Client: A tyrosine on one of the target's helices sits against both contacting helices of my 86-residue minibinder. The target is the ribonuclease VapC from Brucella.

Target sequence: MYIDASAIVAIIIDEQDAAHLLTKLKQSAKPIYYSPVTFFEASVSIARQYANDTVGPQAPIAPEHIQNAQRLVEQLLKTLNAREVTVAAKTGRIAVETAATYGKVVAHPARLNMGDCFVYACTKELRIPLLCKGNDFPQTDIELA

Starting binder: MLSIREMADELVAHARRKGKNVKKHIKTFLKYASVIFKAKVDQNKGDPLYALKKELLAKLKELLNAEDEEIYEEALEIFEVLEKSQ

Structure prediction before any mutation:
Amino acid sequence: MYIDASAIVAIIIDEQDAAHLLTKLKQSAKPIYYSPVTFFEASVSIARQYANDTVGPQAPIAPEHIQNAQRLVEQLLKTLNAREVTVAAKTGRIAVETAATYGKVVAHPARLNMGDCFVYACTKELRIPLLCKGNDFPQTDIELA
Amino acid sequence: MLSIREMADELVAHARRKGKNVKKHIKTFLKYASVIFKAKVDQNKGDPLYALKKELLAKLKELLNAEDEEIYEEALEIFEVLEKSQ
Repeated sequence: MYIDASAIVAIIIDEQDAAHLLTKLKQSAKPIYYSPVTFFEASVSIARQYANDTVGPQAPIAPEHIQNAQRLVEQLLKTLNAREVTVAAKTGRIAVETAATYGKVVAHPARLNMGDCFVYACTKELRIPLLCKGNDFPQTDIELA
Repeated sequence: MLSIREMADELVAHARRKGKNVKKHIKTFLKYASVIFKAKVDQNKGDPLYALKKELLAKLKELLNAEDEEIYEEALEIFEVLEKSQ
């Protein structure tokens, strides 16, 4: 399966469904995949949450917050034996098509942002289900894990 | 890769330089790190030390939910045991 940043963040922050997500990952017979886009989004999102939890809502993110968040994401992905996939030129073209179909920019109810469109493109190229949290991807035709 | 203690030390140094609550920064970081170690332990139920590691994780969770000022050194010691036993 492909792991979205929303699932990585939910696990590390210990959100309500962290145990459920970890159970799905453990039961996967196939490798866990991610991309550089997912790595970036997870790292910055965790750093944002850390700054919110320690300094306050909308507090500026410090470089050290991002660096430590990156290391936590790296440790989780290593623990999962996750494999990074390449984002190629055709992945970018599929992501643009995804933005036109499900994107926030066209006011689609799925509201896929740039990173979500690349996640959609990667999962379609790999022909694998997506592990995610939230209501955005369920409003697309993507196979959910 | 940096150890949990080394990463905590970087965050402490930052928090002290900014005059921020050092204890809150450490507590929040160690809570995030503890979930990763829980995942590591749960993936290796065949480990002869599995039951001991689960007990250490339960103690760690208890420490990190307490309002005790001395939790951080004991929590860091637990992380060091878990790191060395991986």

Consultant: That is the target's Y50. All structures and changes in binding here come from prediction, not measurement. Each variant is compared with the reference, the best design so far.

Client: What does A to G at binder position 33 do?

Consultant: It is predicted to impair binding. A33, in helix 2, only grazes the target's L72, but the variant cannot be placed reliably. Glycine's flexibility may loosen the helix.

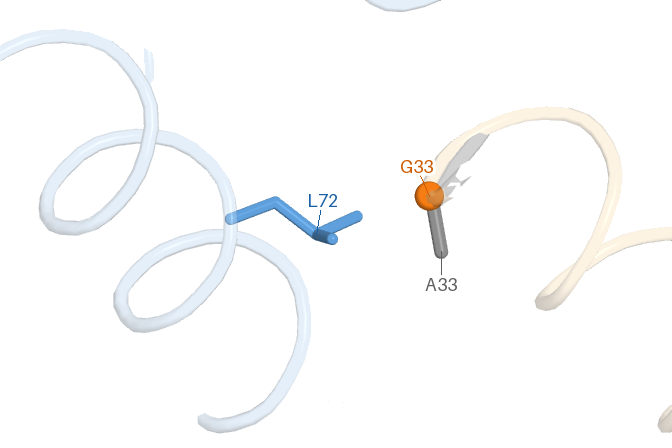
A to G at position 33 near L72, with old side chains gray, new ones orange and target residues blue. Here and below, any dashes link polar atoms that lie close in one sampled model; a bond that most other predictions lack is treated as absent in the text.

Client: And M to L at position 7, L to A at position 11 and K to Q at position 24, together?

Consultant: Expect a much weaker binder, with no dependable pose. In the reference, M7 rests on the target's R71, L11 on Y50 and N68, and K24 hydrogen-bonds to the backbone of D53. No single edit can be blamed.

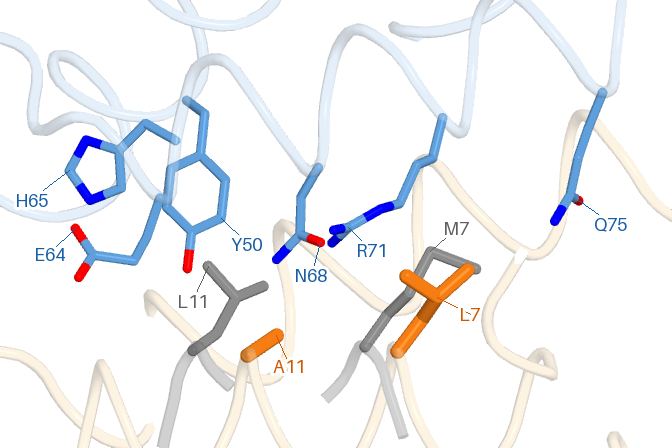
The edits at positions 7 and 11 near Y50, N68 and R71, overlaid on the reference pose.

Client: What about E to L at position 10?

Consultant: It is computed to be unfavorable, and its placement is uncertain. E10, in helix 1, forms a salt bridge with the target's R71, which uncharged leucine cannot replace.

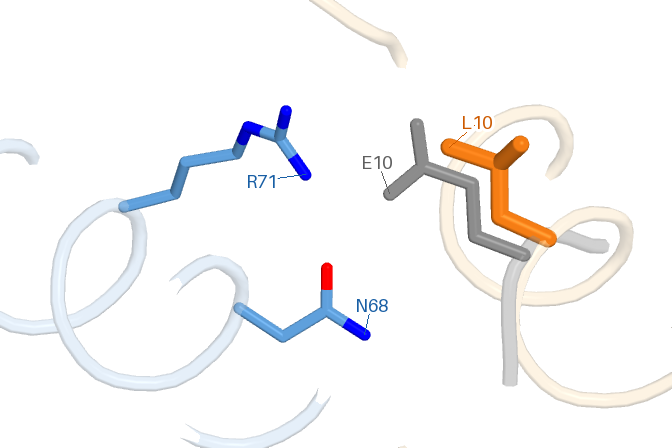
E to L at position 10 near N68 and R71.

Client: M to K at position 7, L to E at position 11 and R to Q at position 17?

Consultant: That variant is predicted to bind far worse and has no trustworthy pose. It puts charges where nonpolar residues meet the target and removes R17's salt bridge to the target's E64. Any of these could contribute.

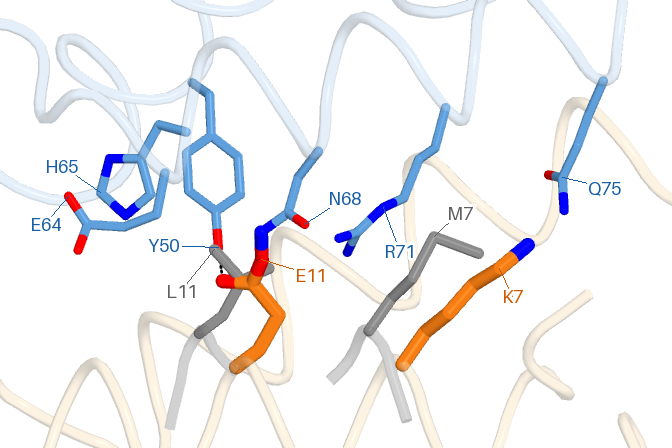
The edits at positions 7 and 11 near Y50, N68 and R71.

Client: How does V to P at position 35 fare?

Consultant: It is predicted to improve binding and becomes the reference. Valine touches the target's I11, while proline reaches both I11 and I12. The binder's Y32 gains a hydrogen bond to the backbone of Q49, though K24 loses its bond to D53. Proline usually strains helices, but here its ring may fit the hydrophobic patch more closely.

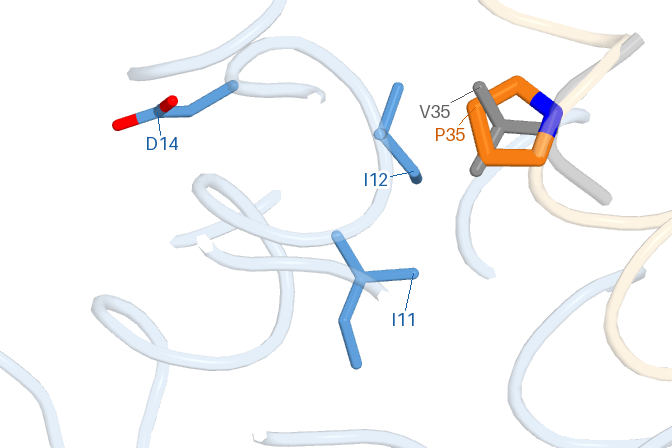
V to P at position 35 beside I11, I12 and D14.

Client: K to R at position 40?

Consultant: This is expected to be a stronger binder, so it carries forward. Lysine simply lies against the target's T79. Arginine keeps that contact and hydrogen-bonds to T79 and Q75, plausibly through its extra donor groups. Elsewhere, the binder's H25 gains a hydrogen bond to Y50, and H14 loses one to E64.

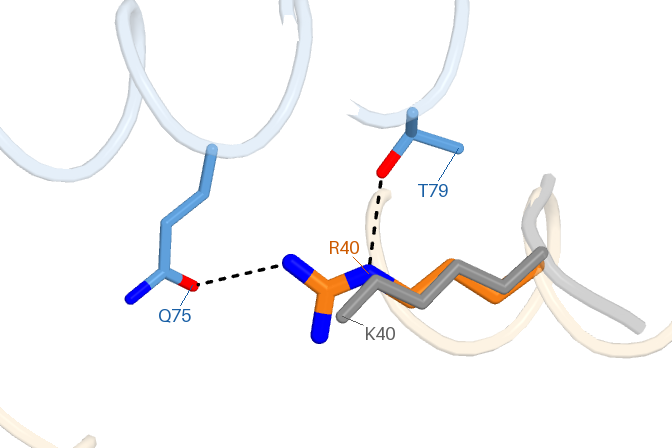
K to R at position 40 beside Q75 and T79.

Client: I to V at position 4?

Consultant: It is computed to be about neutral, so the reference stands. Isoleucine just brushes the target's Q75 and valine makes no lasting contact, so there seems little to lose.

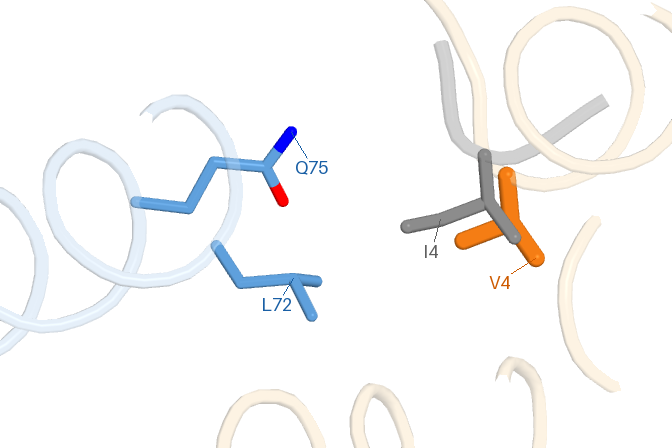
I to V at position 4 near L72 and Q75.

Client: And M to I at position 1?

Consultant: It is inferior by the score. Methionine, in the opening loop, leans on the target's Q75, whereas isoleucine only skims Q75 and K78. The branched side chain may lack the reach, and H14 regaining its bond to E64 does not compensate.

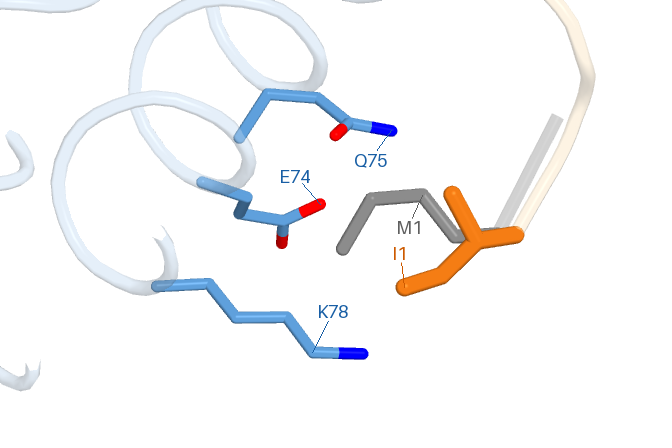
M to I at position 1 near E74, Q75 and K78.

Client: What happens with M to R at position 7?

Consultant: It is predicted to bind worse. Arginine trades packing on the target's R71 for a hydrogen bond to Q75, while the binder's M1 and L2 lose their contacts with Q75 and R71. A bulky positive group beside R71 may displace that end of the chain.

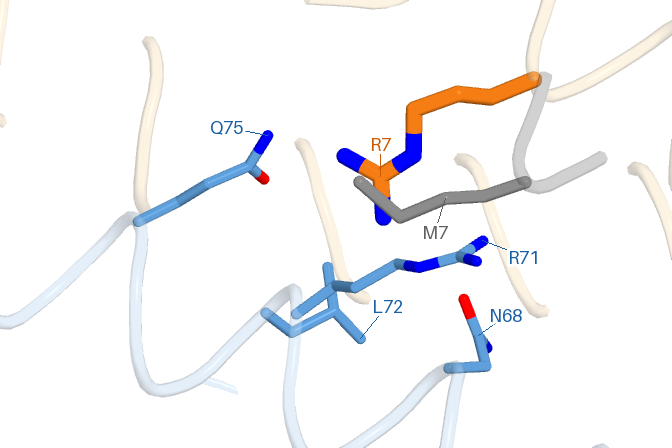
M to R at position 7 near R71 and Q75.

Client: Take L to K at position 2, M to Q at position 7 and K to L at position 20.

Consultant: Together they are computed to be favorable, giving a new reference. K2 and Q7 still lie against the target's R71, and position 20 still only grazes V55. Yet K2 brings a like charge near R71, and several polar links go, including R40's to Q75 and H25's side-chain bond to Y50. The contacts don't explain the gain, and no edit earns individual credit.

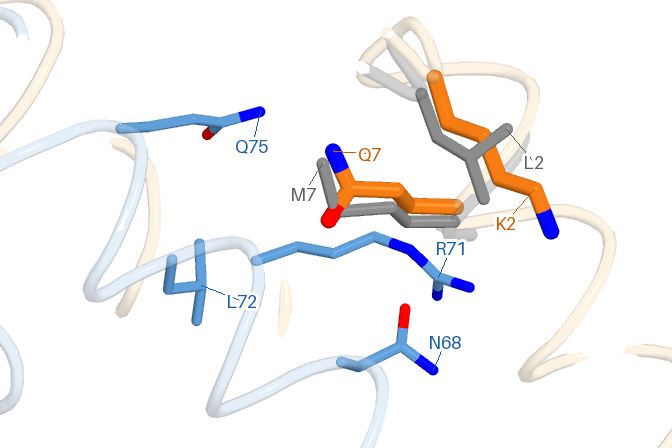
The edits at positions 2 and 7 near R71 and Q75.

Client: F to Y at position 29?

Consultant: It is expected to be a weaker binder. Both rings sit against the target's L72, so the contacts offer no clear cause. The added hydroxyl may be costly to bury there.

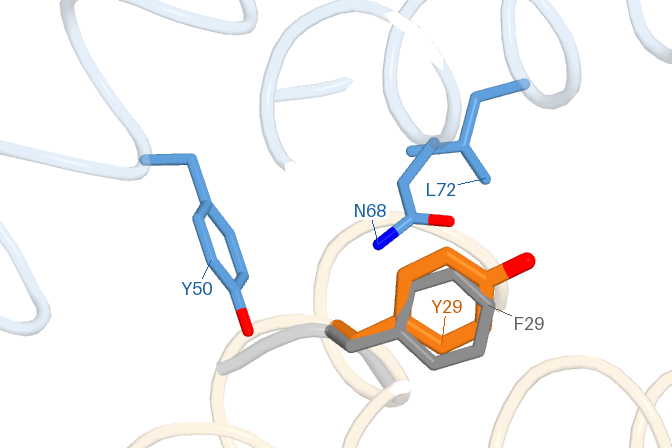
F to Y at position 29 near Y50, N68 and L72.

Client: L to K at position 11?

Consultant: It is predicted to impair binding greatly. Lysine still meets the target's Y50 and N68, but the binder's K2 and Q7 come away from R71. A charge seems ill suited to leucine's place against the tyrosine ring.

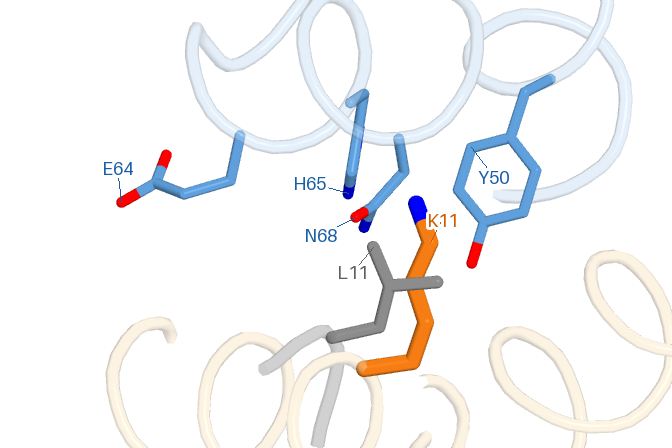
L to K at position 11 near Y50 and N68.

Client: And L to S at position 11?

Consultant: It is far inferior by the score. Serine scarcely reaches Y50 and N68, K2 and Q7 again leave R71, and R17 loses its salt bridge to E64. Leucine's nonpolar bulk probably holds helix 1 in place.

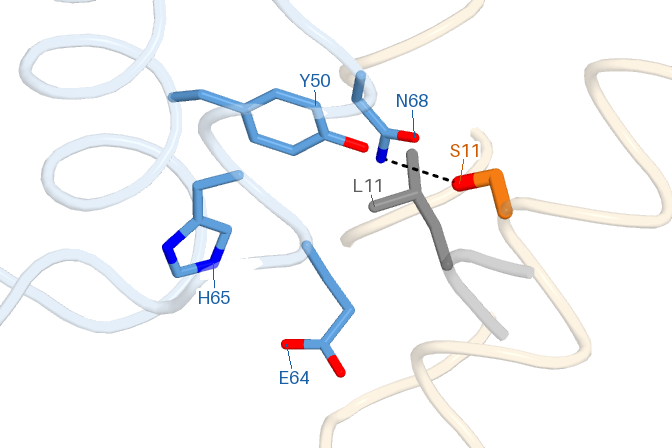
L to S at position 11 near Y50 and N68.

Client: What of F to P at position 29?

Consultant: It is computed to be highly unfavorable, with no reliable pose. Proline removes the aromatic ring from the target's L72 and may bend helix 2 amid its contacts.

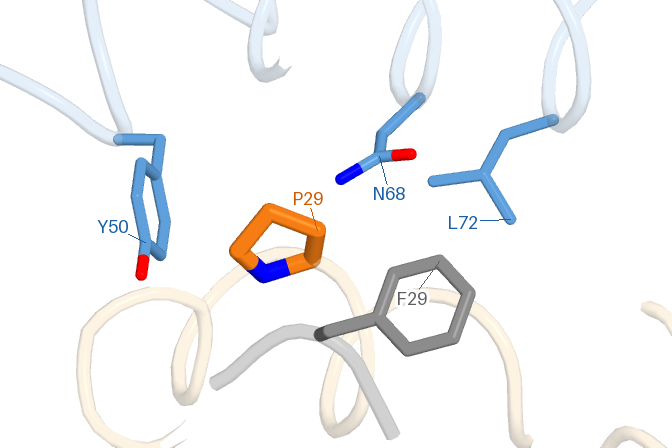
F to P at position 29 near Y50, N68 and L72.

Client: F to Y at position 29, R to E at position 40 and D to N at position 42?

Consultant: The combination is predicted to bind much worse. Y29 touches the target's Y50 and N68 as well as L72, but the binder's L11 loses Y50. E40 stays against T79 without arginine's hydrogen bond, and position 42 remains peripheral, near K26. Tyrosine alone costs less, so the other edits probably add to the damage.

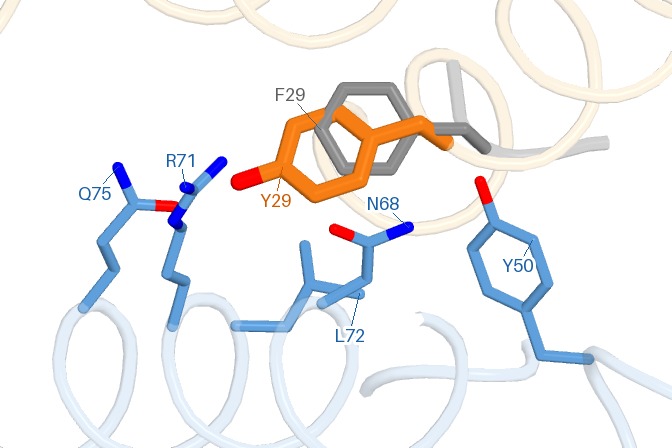
F to Y at position 29 near Y50, N68 and L72.

Client: Y to P at position 32?

Consultant: It is expected to be a far weaker binder and cannot be placed with confidence. Y32 nestles among the target's I12, I13, I46, Y50 and L72, hydrogen-bonding to D53 and the backbone of Q49 and Y50. Proline has neither the bulk nor the hydroxyl, and may also distort the helix.

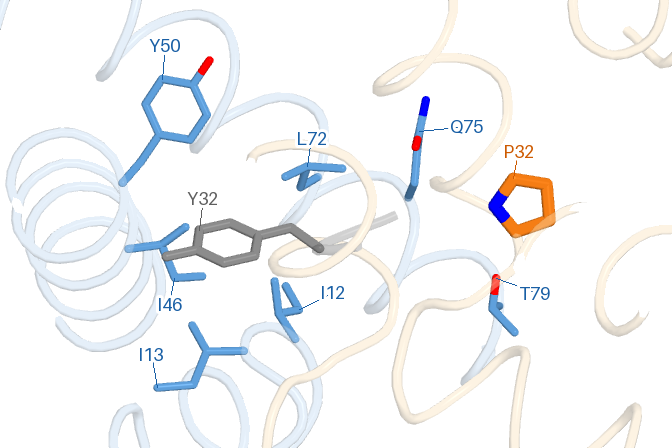
Y to P at position 32 near I12, I13, I46, Y50 and L72, overlaid on the reference pose.

Client: Which design comes out best?

Consultant: The one carrying K2, Q7, L20, P35 and R40. It is predicted to bind far better than the start, with a confidently modelled interface.

Final binder: MKSIREQADELVAHARRKGLNVKKHIKTFLKYASPIFKARVDQNKGDPLYALKKELLAKLKELLNAEDEEIYEEALEIFEVLEKSQ

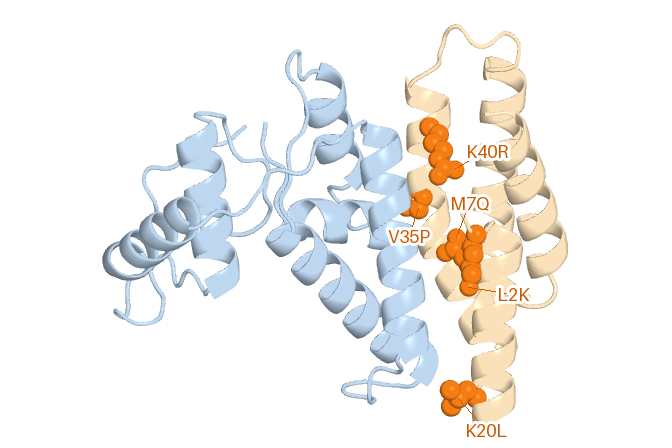
The final complex, with the target pale blue, the binder pale orange and changed side chains as orange spheres.

Client: So what does this target want?

Consultant: The predictions favor a hydrophobic center: binder Y32 in the pocket beside the target's Y50, leucine at position 11 against Y50 and N68, phenylalanine at 29 on L72, and proline at 35 on I11 and I12. Around it they favor polar partners, with glutamate at 10 for R71 and arginine at 40 for T79. The binder's R17 also pairs with E64, though it is never edited alone.

They disfavor small or charged residues at 11, tyrosine at 29, arginine at 7, isoleucine at 1 and glycine at 33. Proline's predicted benefit is specific to position 35, and it is best avoided at 29 and 32.